# Minibinder substitutions against a nuclear transport factor 2 family protein

The target was a nuclear transport factor 2 family protein from Pseudomonadota.

Target sequence: MSMSRLPKGNSIIFIEVTKMTPGDIQEIKALNAKYNFSIDEGNAEAWAGCFTTDGAFNAAIEGETPKGTEQLKAFVPTGIATFGTMYHLTTNEIISVDGENASQKCYLQFFTKKDGAIDGFICVYDDWLKRENGAWKYSRRDVISKDRFSHLEV

Starting binder: IREAVKELIKKLEEQMKKNEEEETEEDAELDRRIRRVGKRALRLLKKAAEDEEKLEQLNAGRIAALAEQLETANKPQLLATATIIVFILTAR

Structure prediction before any mutation:
């Protein structure tokens, strides 16, 4: 990527810039959206497909959670049965790309509705990503819980 | 809620014991994860059963759904259920 496309002010210019490309960042954000809708809509195949073949989803336990397509696919119907209706909303992405590897940190707002009860969770995703067969995939996604809310039913 | 948590403990213990009897070489990594995640989930559940503040944060319908899922869980489903238990009990 050429530095000539970056704004330059009267002070420190835009980073030491950068190995990342705008296309990669846009693709990773699209992956985030695909992940969010796939699990919320109960599409276990599409959700597991957001991960590399040996990808891992670490929900609150480091290194000891579902890994690989079959274990990941089982997570989706189990999540639906437990949480009911789900909404995954991600924001505040910080994305770094280095060749075929990337990392991301973002907020997750995770809302659920089951039996008239609405719960919310504020989490952080810490992500490692790898390009697999020409597409960005999560090789590891860690969920770090920050805050939990219960909302009275309306 | 306390009774729902105790029922979940009982069912998780039963399913982990059953899985230990059904471990295979083909599933060695999955069986290890089930043992480790399941053990952690049990520790958290047992602690929660004696913590009134934690019990007030839990949803009985959700705990009952977890227990129901364990009755017919295969190995990937058992791991997923144990994972969700840990997530719920470690959320703040």
């Amino acid at each position: 990527m050429s530095m000539s496309r970056l704004p330059k002010g009267n002070s420190i210019i835009f980073i030491e810039v950068t190995k990342m490309t705008p296309g990669d960042i846009q693709e990773i954000k699209a992956l985030n959206a695909k992940y969010n809708f796939s699990i919320d809509e109960g599409n276990a195949e599409a959700w597991a497909g957001c991960f590399t073949t040996d990808g891992a989803f670490n929900a609150a336990i480091e290194g000891e959670t579902p890994k690989g397509t079959e274990q990941l696919k089982a997570f989706v119907p189990t999540g639906i049965a437990t949480f009911g209706t789900m909404y995954h909303l991600t924001t505040n992405e910080i994305i770094s790309v280095d060749g075929e590897n990337a990392s991301q940190k973002c907020y997750l707002q995770f809302f659920t509705k089951k039996d008239g009860a609405i719960d919310g969770f504020i989490c952080v995703y810490d992500d490692w990503l790898k390009r697999e067969n020409g597409a960005w995939k999560y090789s590891r996604r860690d969920v770090i819980s920050k805050d939990r809310f219960s909302h009275l039913e309306v | 809620i306390r009774e729902a948590v105790k029922e979940l403990i009982k069912k998780l213990e039963e399913q982990m014991k059953k899985n230990e009897e059904e471990e295979t070489e083909e599933d060695a990594e999955l069986d290890r994860r089930i043992r480790r995640v399941g053990k952690r989930a049990l520790r958290l559940l047992k602690k929660a059963a004696e913590d009134e503040e934690k019990l007030e944060q839990l949803n009985a319908g959700r705990i009952a759904a977890l227990a129901e899922q364990l009755e017919t869980a295969n190995k990937p489903q058992l791991l997923a259920t144990a994972t969700i238990i840990v997530f719920i009990l470690t959320a703040r």

All structures and substitution effects described here came from computer predictions, not from measurements.

## L66V

With L66V in helix 4 of the binder, the modelled interaction stayed about as strong as in the starting design. Leucine had rested against target T82, and the shorter valine still reached it, so the extra length appeared unnecessary. The starting design remained the current lead.

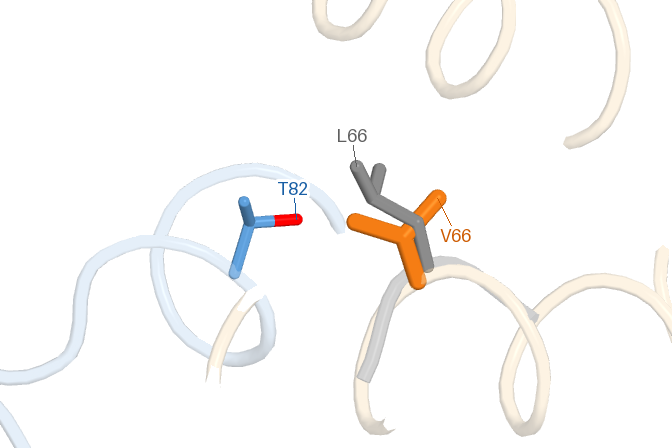
L66V beside target T82, with the old side chain in gray, the new one in orange and target residues in blue. Here and below, any dashes link polar atoms that lie close in one sampled model; some don't hold up in repeat predictions, and the text doesn't count them.

## I84N

The helix 5 substitution I84N was predicted to destabilize the complex severely and was discarded. Isoleucine had nestled among target F75, T78, T82 and F83. Asparagine kept only T82, hydrogen-bonding to its backbone, and the binder shifted on the target. A polar amide was probably a poor replacement for a hydrocarbon side chain next to these aromatic rings.

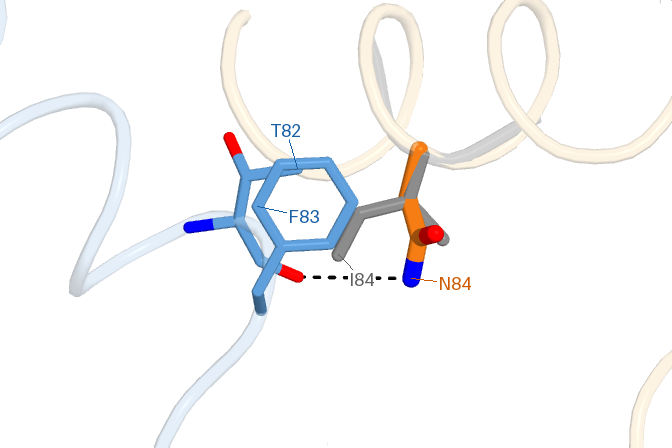
I84N with target T82 and F83, the old binder superimposed on the new pose.

## L79F

L79F, also in helix 5, made the binder less likely to bind, by the model. Leucine had only grazed target E64, T65, P66 and Q71, whereas phenylalanine pressed against T65 and P66. The closer contact did not explain the loss, though the rigid ring may have crowded this target loop. Leucine was retained.

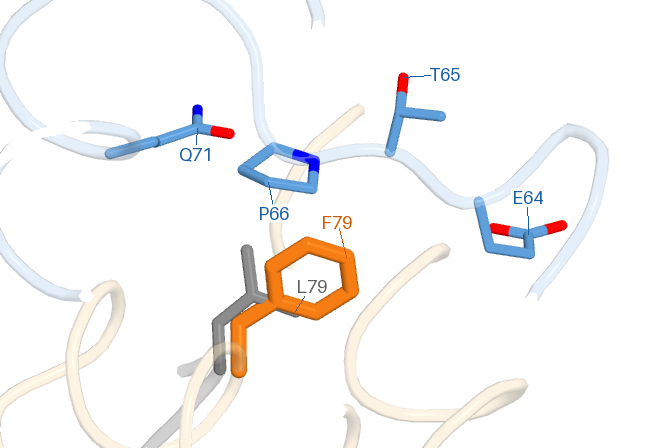
L79F with target E64, T65, P66 and Q71.

## I84Y

The design carrying I84Y was predicted to bind far more weakly than the current lead. The model could not place it on the target with confidence, so no contacts could be assigned to the tyrosine. The space isoleucine filled by target F75 and F83 may have been unsuited to a large ring with a polar hydroxyl. The substitution was dropped.

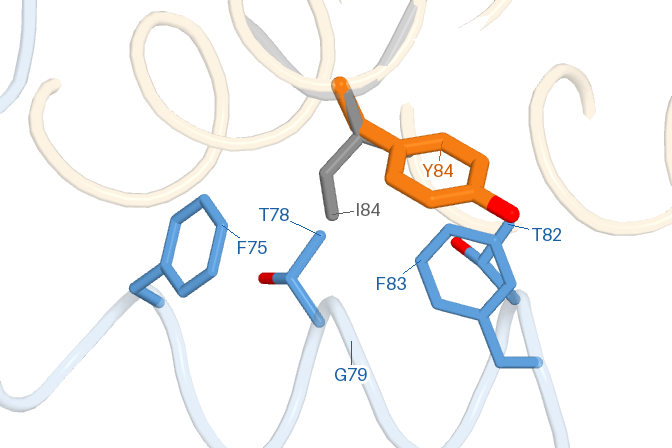
I84Y superimposed on the earlier design's pose, with target F75, T78, G79, T82 and F83.

## R32Q

R32Q in helix 2 left predicted binding essentially unchanged. Arginine had formed a salt bridge with target E64, while the neutral glutamine made no lasting contact with the target. That charge pair therefore seemed to contribute little, and the current lead stayed in place.

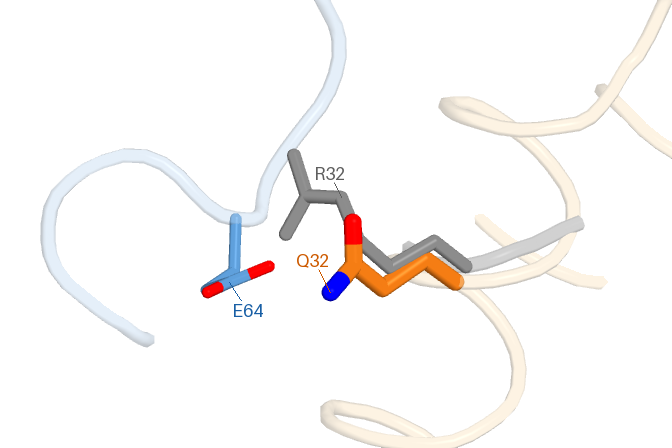
R32Q with target E64.

## T81I

The modelled interaction got stronger with T81I in helix 5. Both threonine and isoleucine only brushed target T78, and elsewhere the binder lost the R32 salt bridge to target E64 and the R33 hydrogen bond to the target T65 backbone. These contacts did not account for the gain. Isoleucine is more hydrophobic and better suited to a helix, so it may have steadied the binder itself. This design became the current lead.

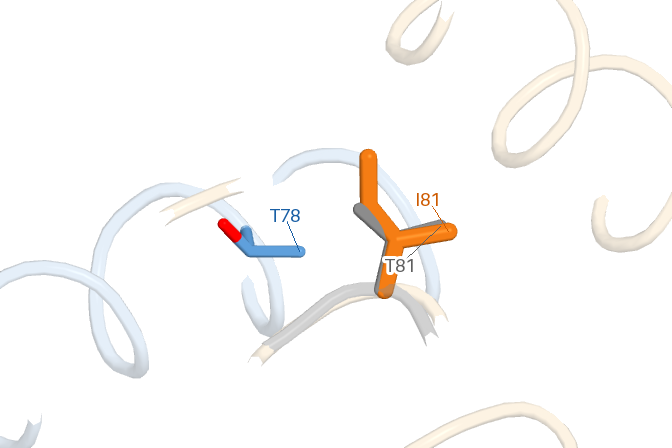
T81I with target T78.

## P76E

On the T81I background, P76E in helix 5 had little effect on the predicted stability of the complex. Proline had lain against target E70, and glutamate lay against neighbouring Q71 instead. Trading one contact for another apparently made little difference here, and proline was kept.

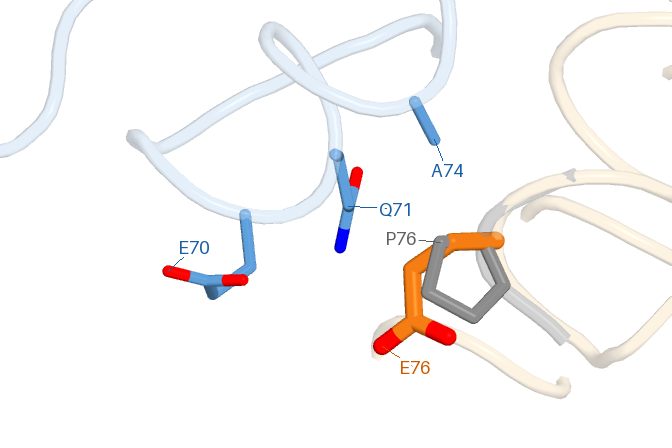
P76E with target E70, Q71 and A74.

## A80F

Placing A80F in helix 5 was predicted to destabilize the complex. Alanine had sat against target F75 and T78, and phenylalanine added P66, Q71 and A74. In helix 2, however, binder L30 lost target Q71 and binder R33 lost target K67. The ring may have wedged that side of the interface apart despite touching more of the target. It was not carried forward.

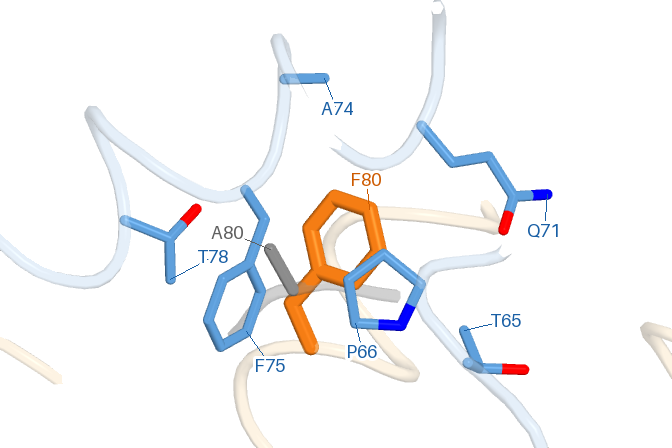
A80F with target T65, P66, Q71, A74, F75 and T78.

## R33N

By the model, R33N in helix 2 left the binder about as likely to bind as the current lead. Arginine had touched target E64 and K67, placing its positive charge near the lysine's. Asparagine removed that pairing and touched target T65 instead. Any relief from repulsion was apparently small or offset by the lost contacts, and arginine stayed.

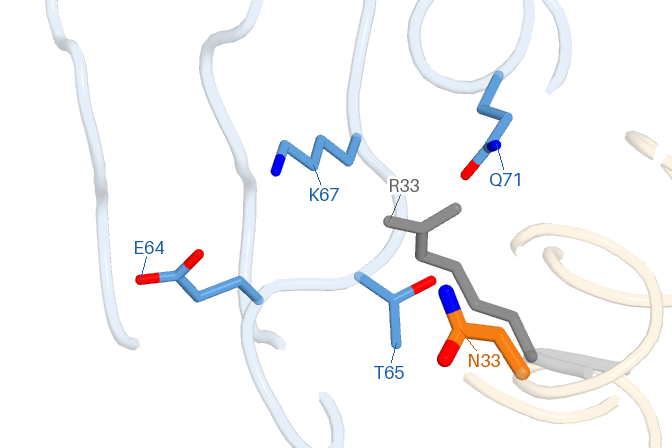
R33N with target E64, T65, K67 and Q71.

## R62H

The binder with R62H in helix 4 was predicted to bind more tightly. Arginine had contacted target T82, F83 and D119, with a hydrogen bond to T112 and a salt bridge to D119. Histidine gave up the salt bridge but kept the rest and also reached target K114. Nearby, binder N59 gained a hydrogen bond to target D119, and binder A65 met target T82.

A compact, mostly neutral ring may have fitted beside the target lysine better than a long, positive side chain, while N59 supplied the aspartate with another partner. The design with T81I and R62H became the current lead.

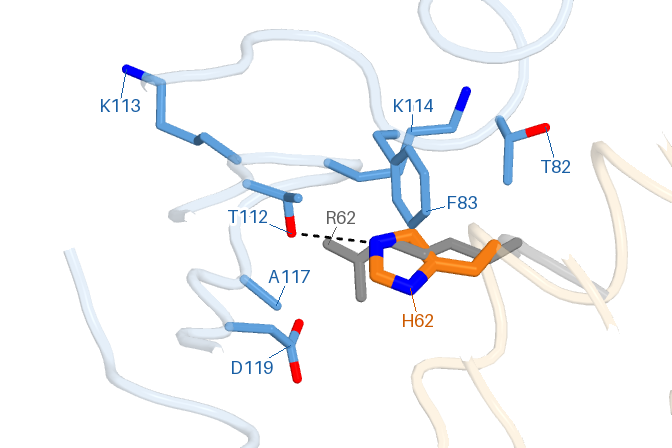
R62H with target T82, F83, T112, K113, K114, A117 and D119.

## V37I

Predicted binding held steady with V37I in helix 2. Valine had rested on target T65, whereas isoleucine only skimmed it. The added carbon evidently found no useful space to fill, and the current lead was unchanged.

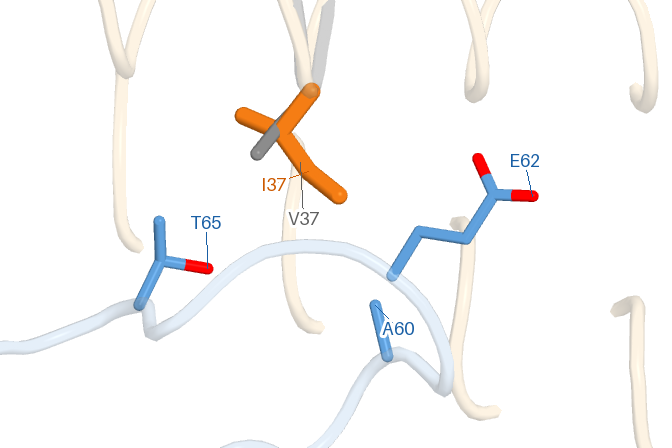
V37I with target A60, E62 and T65.

## L58I

L58I, in the loop before helix 4, neither strengthened nor weakened the modelled interaction appreciably. Leucine had made glancing contact with target R148, and isoleucine did the same with R148 and H151. With so little of either side chain engaged, the branching probably mattered little. Leucine was retained.

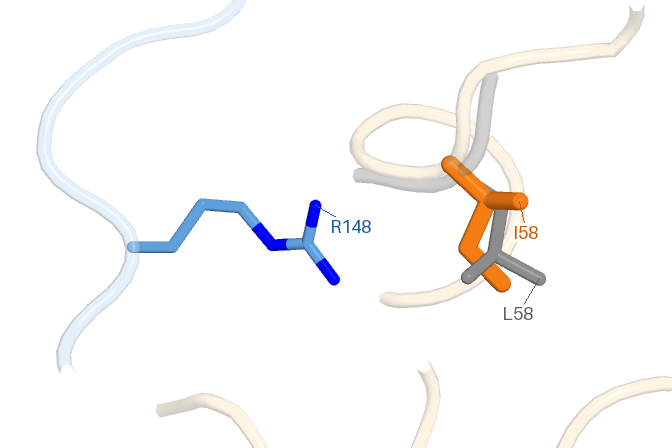
L58I with target R148.

## A80K

With A80K, the modelled interaction got weaker. Lysine kept alanine's contacts with target F75 and T78 and added A74, but binder L30 and R33 again lost target Q71 and K67. An aromatic and a charged side chain had now caused the same losses, which pointed to size as the likely problem at position 80. Alanine stayed.

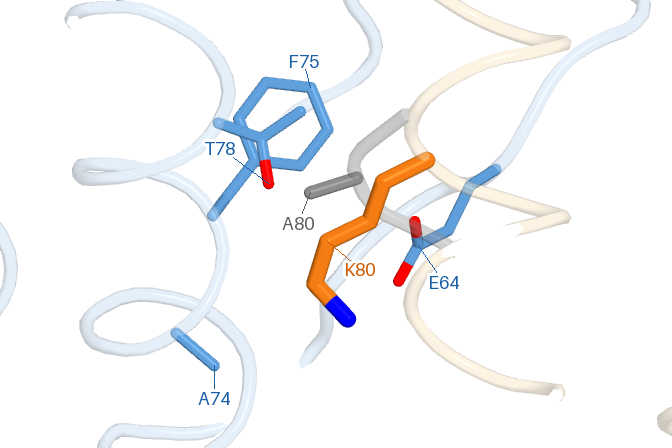
A80K with target E64, A74, F75 and T78.

## E56T

The helix 3 substitution E56T made no clear difference to predicted binding. Neither glutamate nor threonine held a stable contact with the target, which fitted the indifference to losing this charge. The current lead was kept.

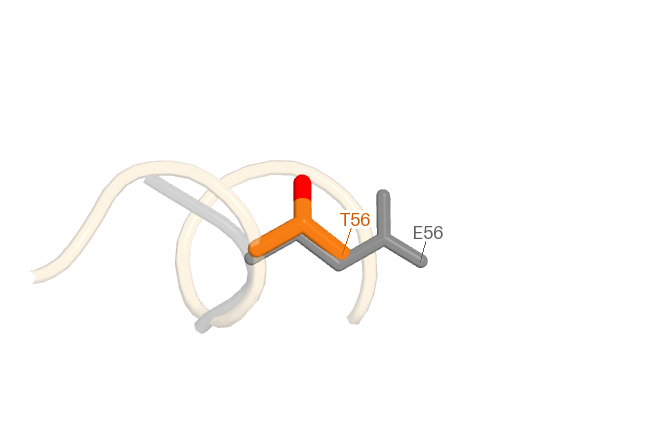
E56T, with no target residue close enough to be drawn.

## R33K

R33K was predicted to leave the complex about as stable as before. In the current lead, arginine lay against target T65 and K67, whereas lysine hydrogen-bonded to the backbone of target E64. As with asparagine, the contacts changed without consequence, suggesting a tolerant position. The substitution was not adopted.

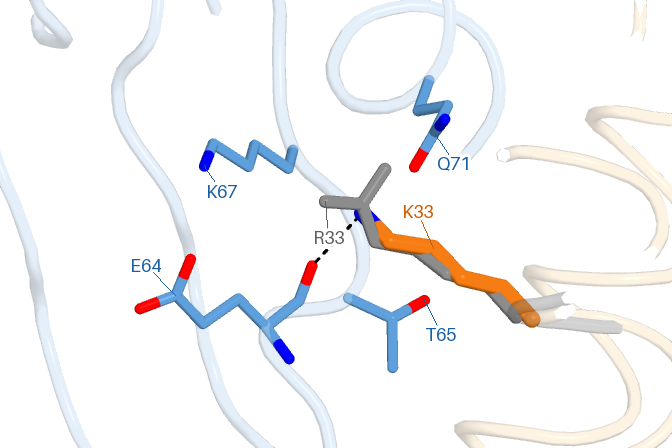
R33K with target E64, T65, K67 and Q71.

## A65H

A65H in helix 4 lowered the likelihood of binding, by the model. Alanine had sat against target T82. Histidine touched target K114 instead, and binder H62 lost its own contact with that lysine. The larger side chain may have competed with H62 while giving up the close fit to T82. Alanine was retained.

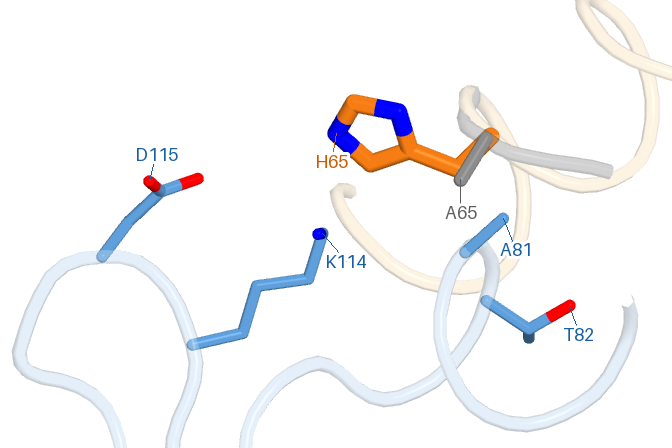
A65H with target A81, T82, K114 and D115.

## I84R

The modelled interaction became far weaker with I84R. Isoleucine's contacts with target F75, T78 and F83 gave way to a salt bridge with target D119 and a hydrogen bond to the target T82 backbone, and the binder changed position. As with asparagine, new polar bonds apparently could not replace a snug nonpolar fit. The substitution was rejected.

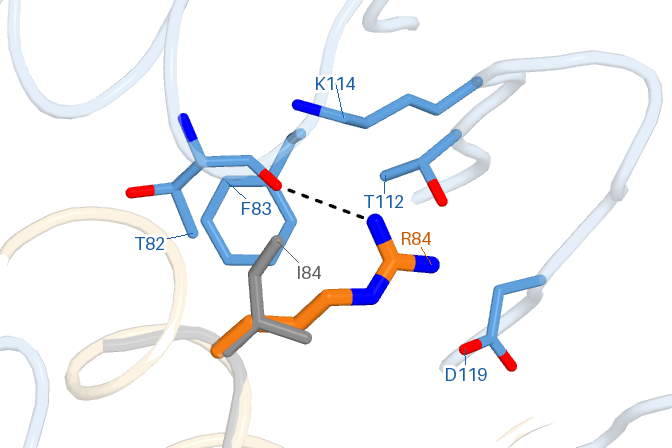
I84R with target T82, F83, T112, K114 and D119, the old binder superimposed on the new pose.

## E56Q

The design with E56Q was about as likely to bind as the current lead, by the model. Glutamine, like glutamate and threonine, had no persistent partner on the target. Binder Q57 lost its backbone hydrogen bond to target R148 and binder T83 gained contacts with target A60 and P66, with no net effect. The substitution was not kept.

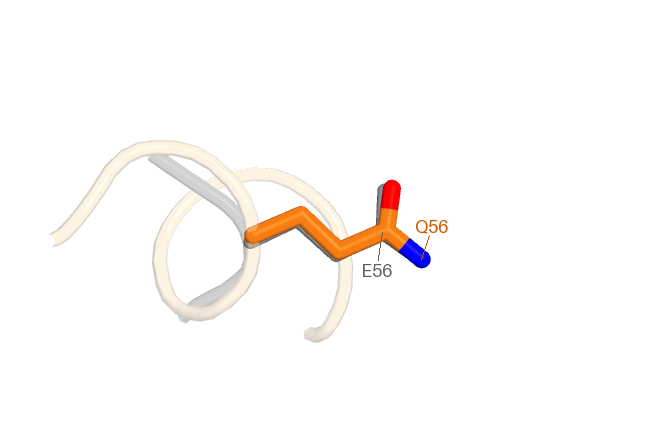
E56Q, with no target residue close enough to be drawn.

## Final design

The best design carried T81I and R62H and was predicted to bind far more tightly than the starting binder, with a confidently modelled interface.

Final binder: IREAVKELIKKLEEQMKKNEEEETEEDAELDRRIRRVGKRALRLLKKAAEDEEKLEQLNAGHIAALAEQLETANKPQLLAIATIIVFILTAR

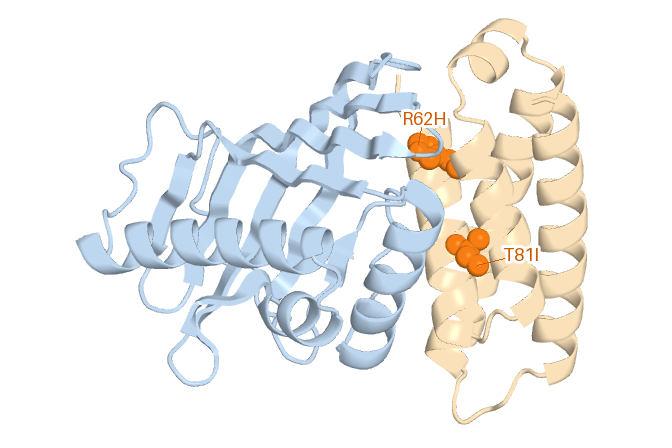
The final complex, with the target in pale blue, the binder in pale orange and the side chains that differ from the start as orange spheres.

## What the predictions favored

Helix 5 of the binder supplied the hydrophobic centre of the interface. The predictions favored a medium-sized, nonpolar isoleucine at position 84, against target F75, T78 and F83, and strongly disfavored asparagine, tyrosine and arginine there. Binder F87 lay among target F83, F110, F121, C123 and V143, with T83, V86 and I88 adding contacts, although none of these binder positions was varied. Isoleucine was preferred to threonine at position 81, possibly through an effect on the helix itself.

In helix 4, the predictions favored histidine over arginine at position 62, where it hydrogen-bonded to target T112 and lay against K114, with binder N59 bonding to target D119. Position 66 accepted leucine or valine against target T82. Substitutions at binder positions 32, 33, 37, 56, 58 and 76 made little difference.

The predictions argued against adding bulk where the two proteins already met closely: alanine was preferred at positions 65 and 80, and leucine over phenylalanine at 79. Overall, they favored preserving the nonpolar fit around target F75 and F83 over adding contacts or salt bridges at its expense.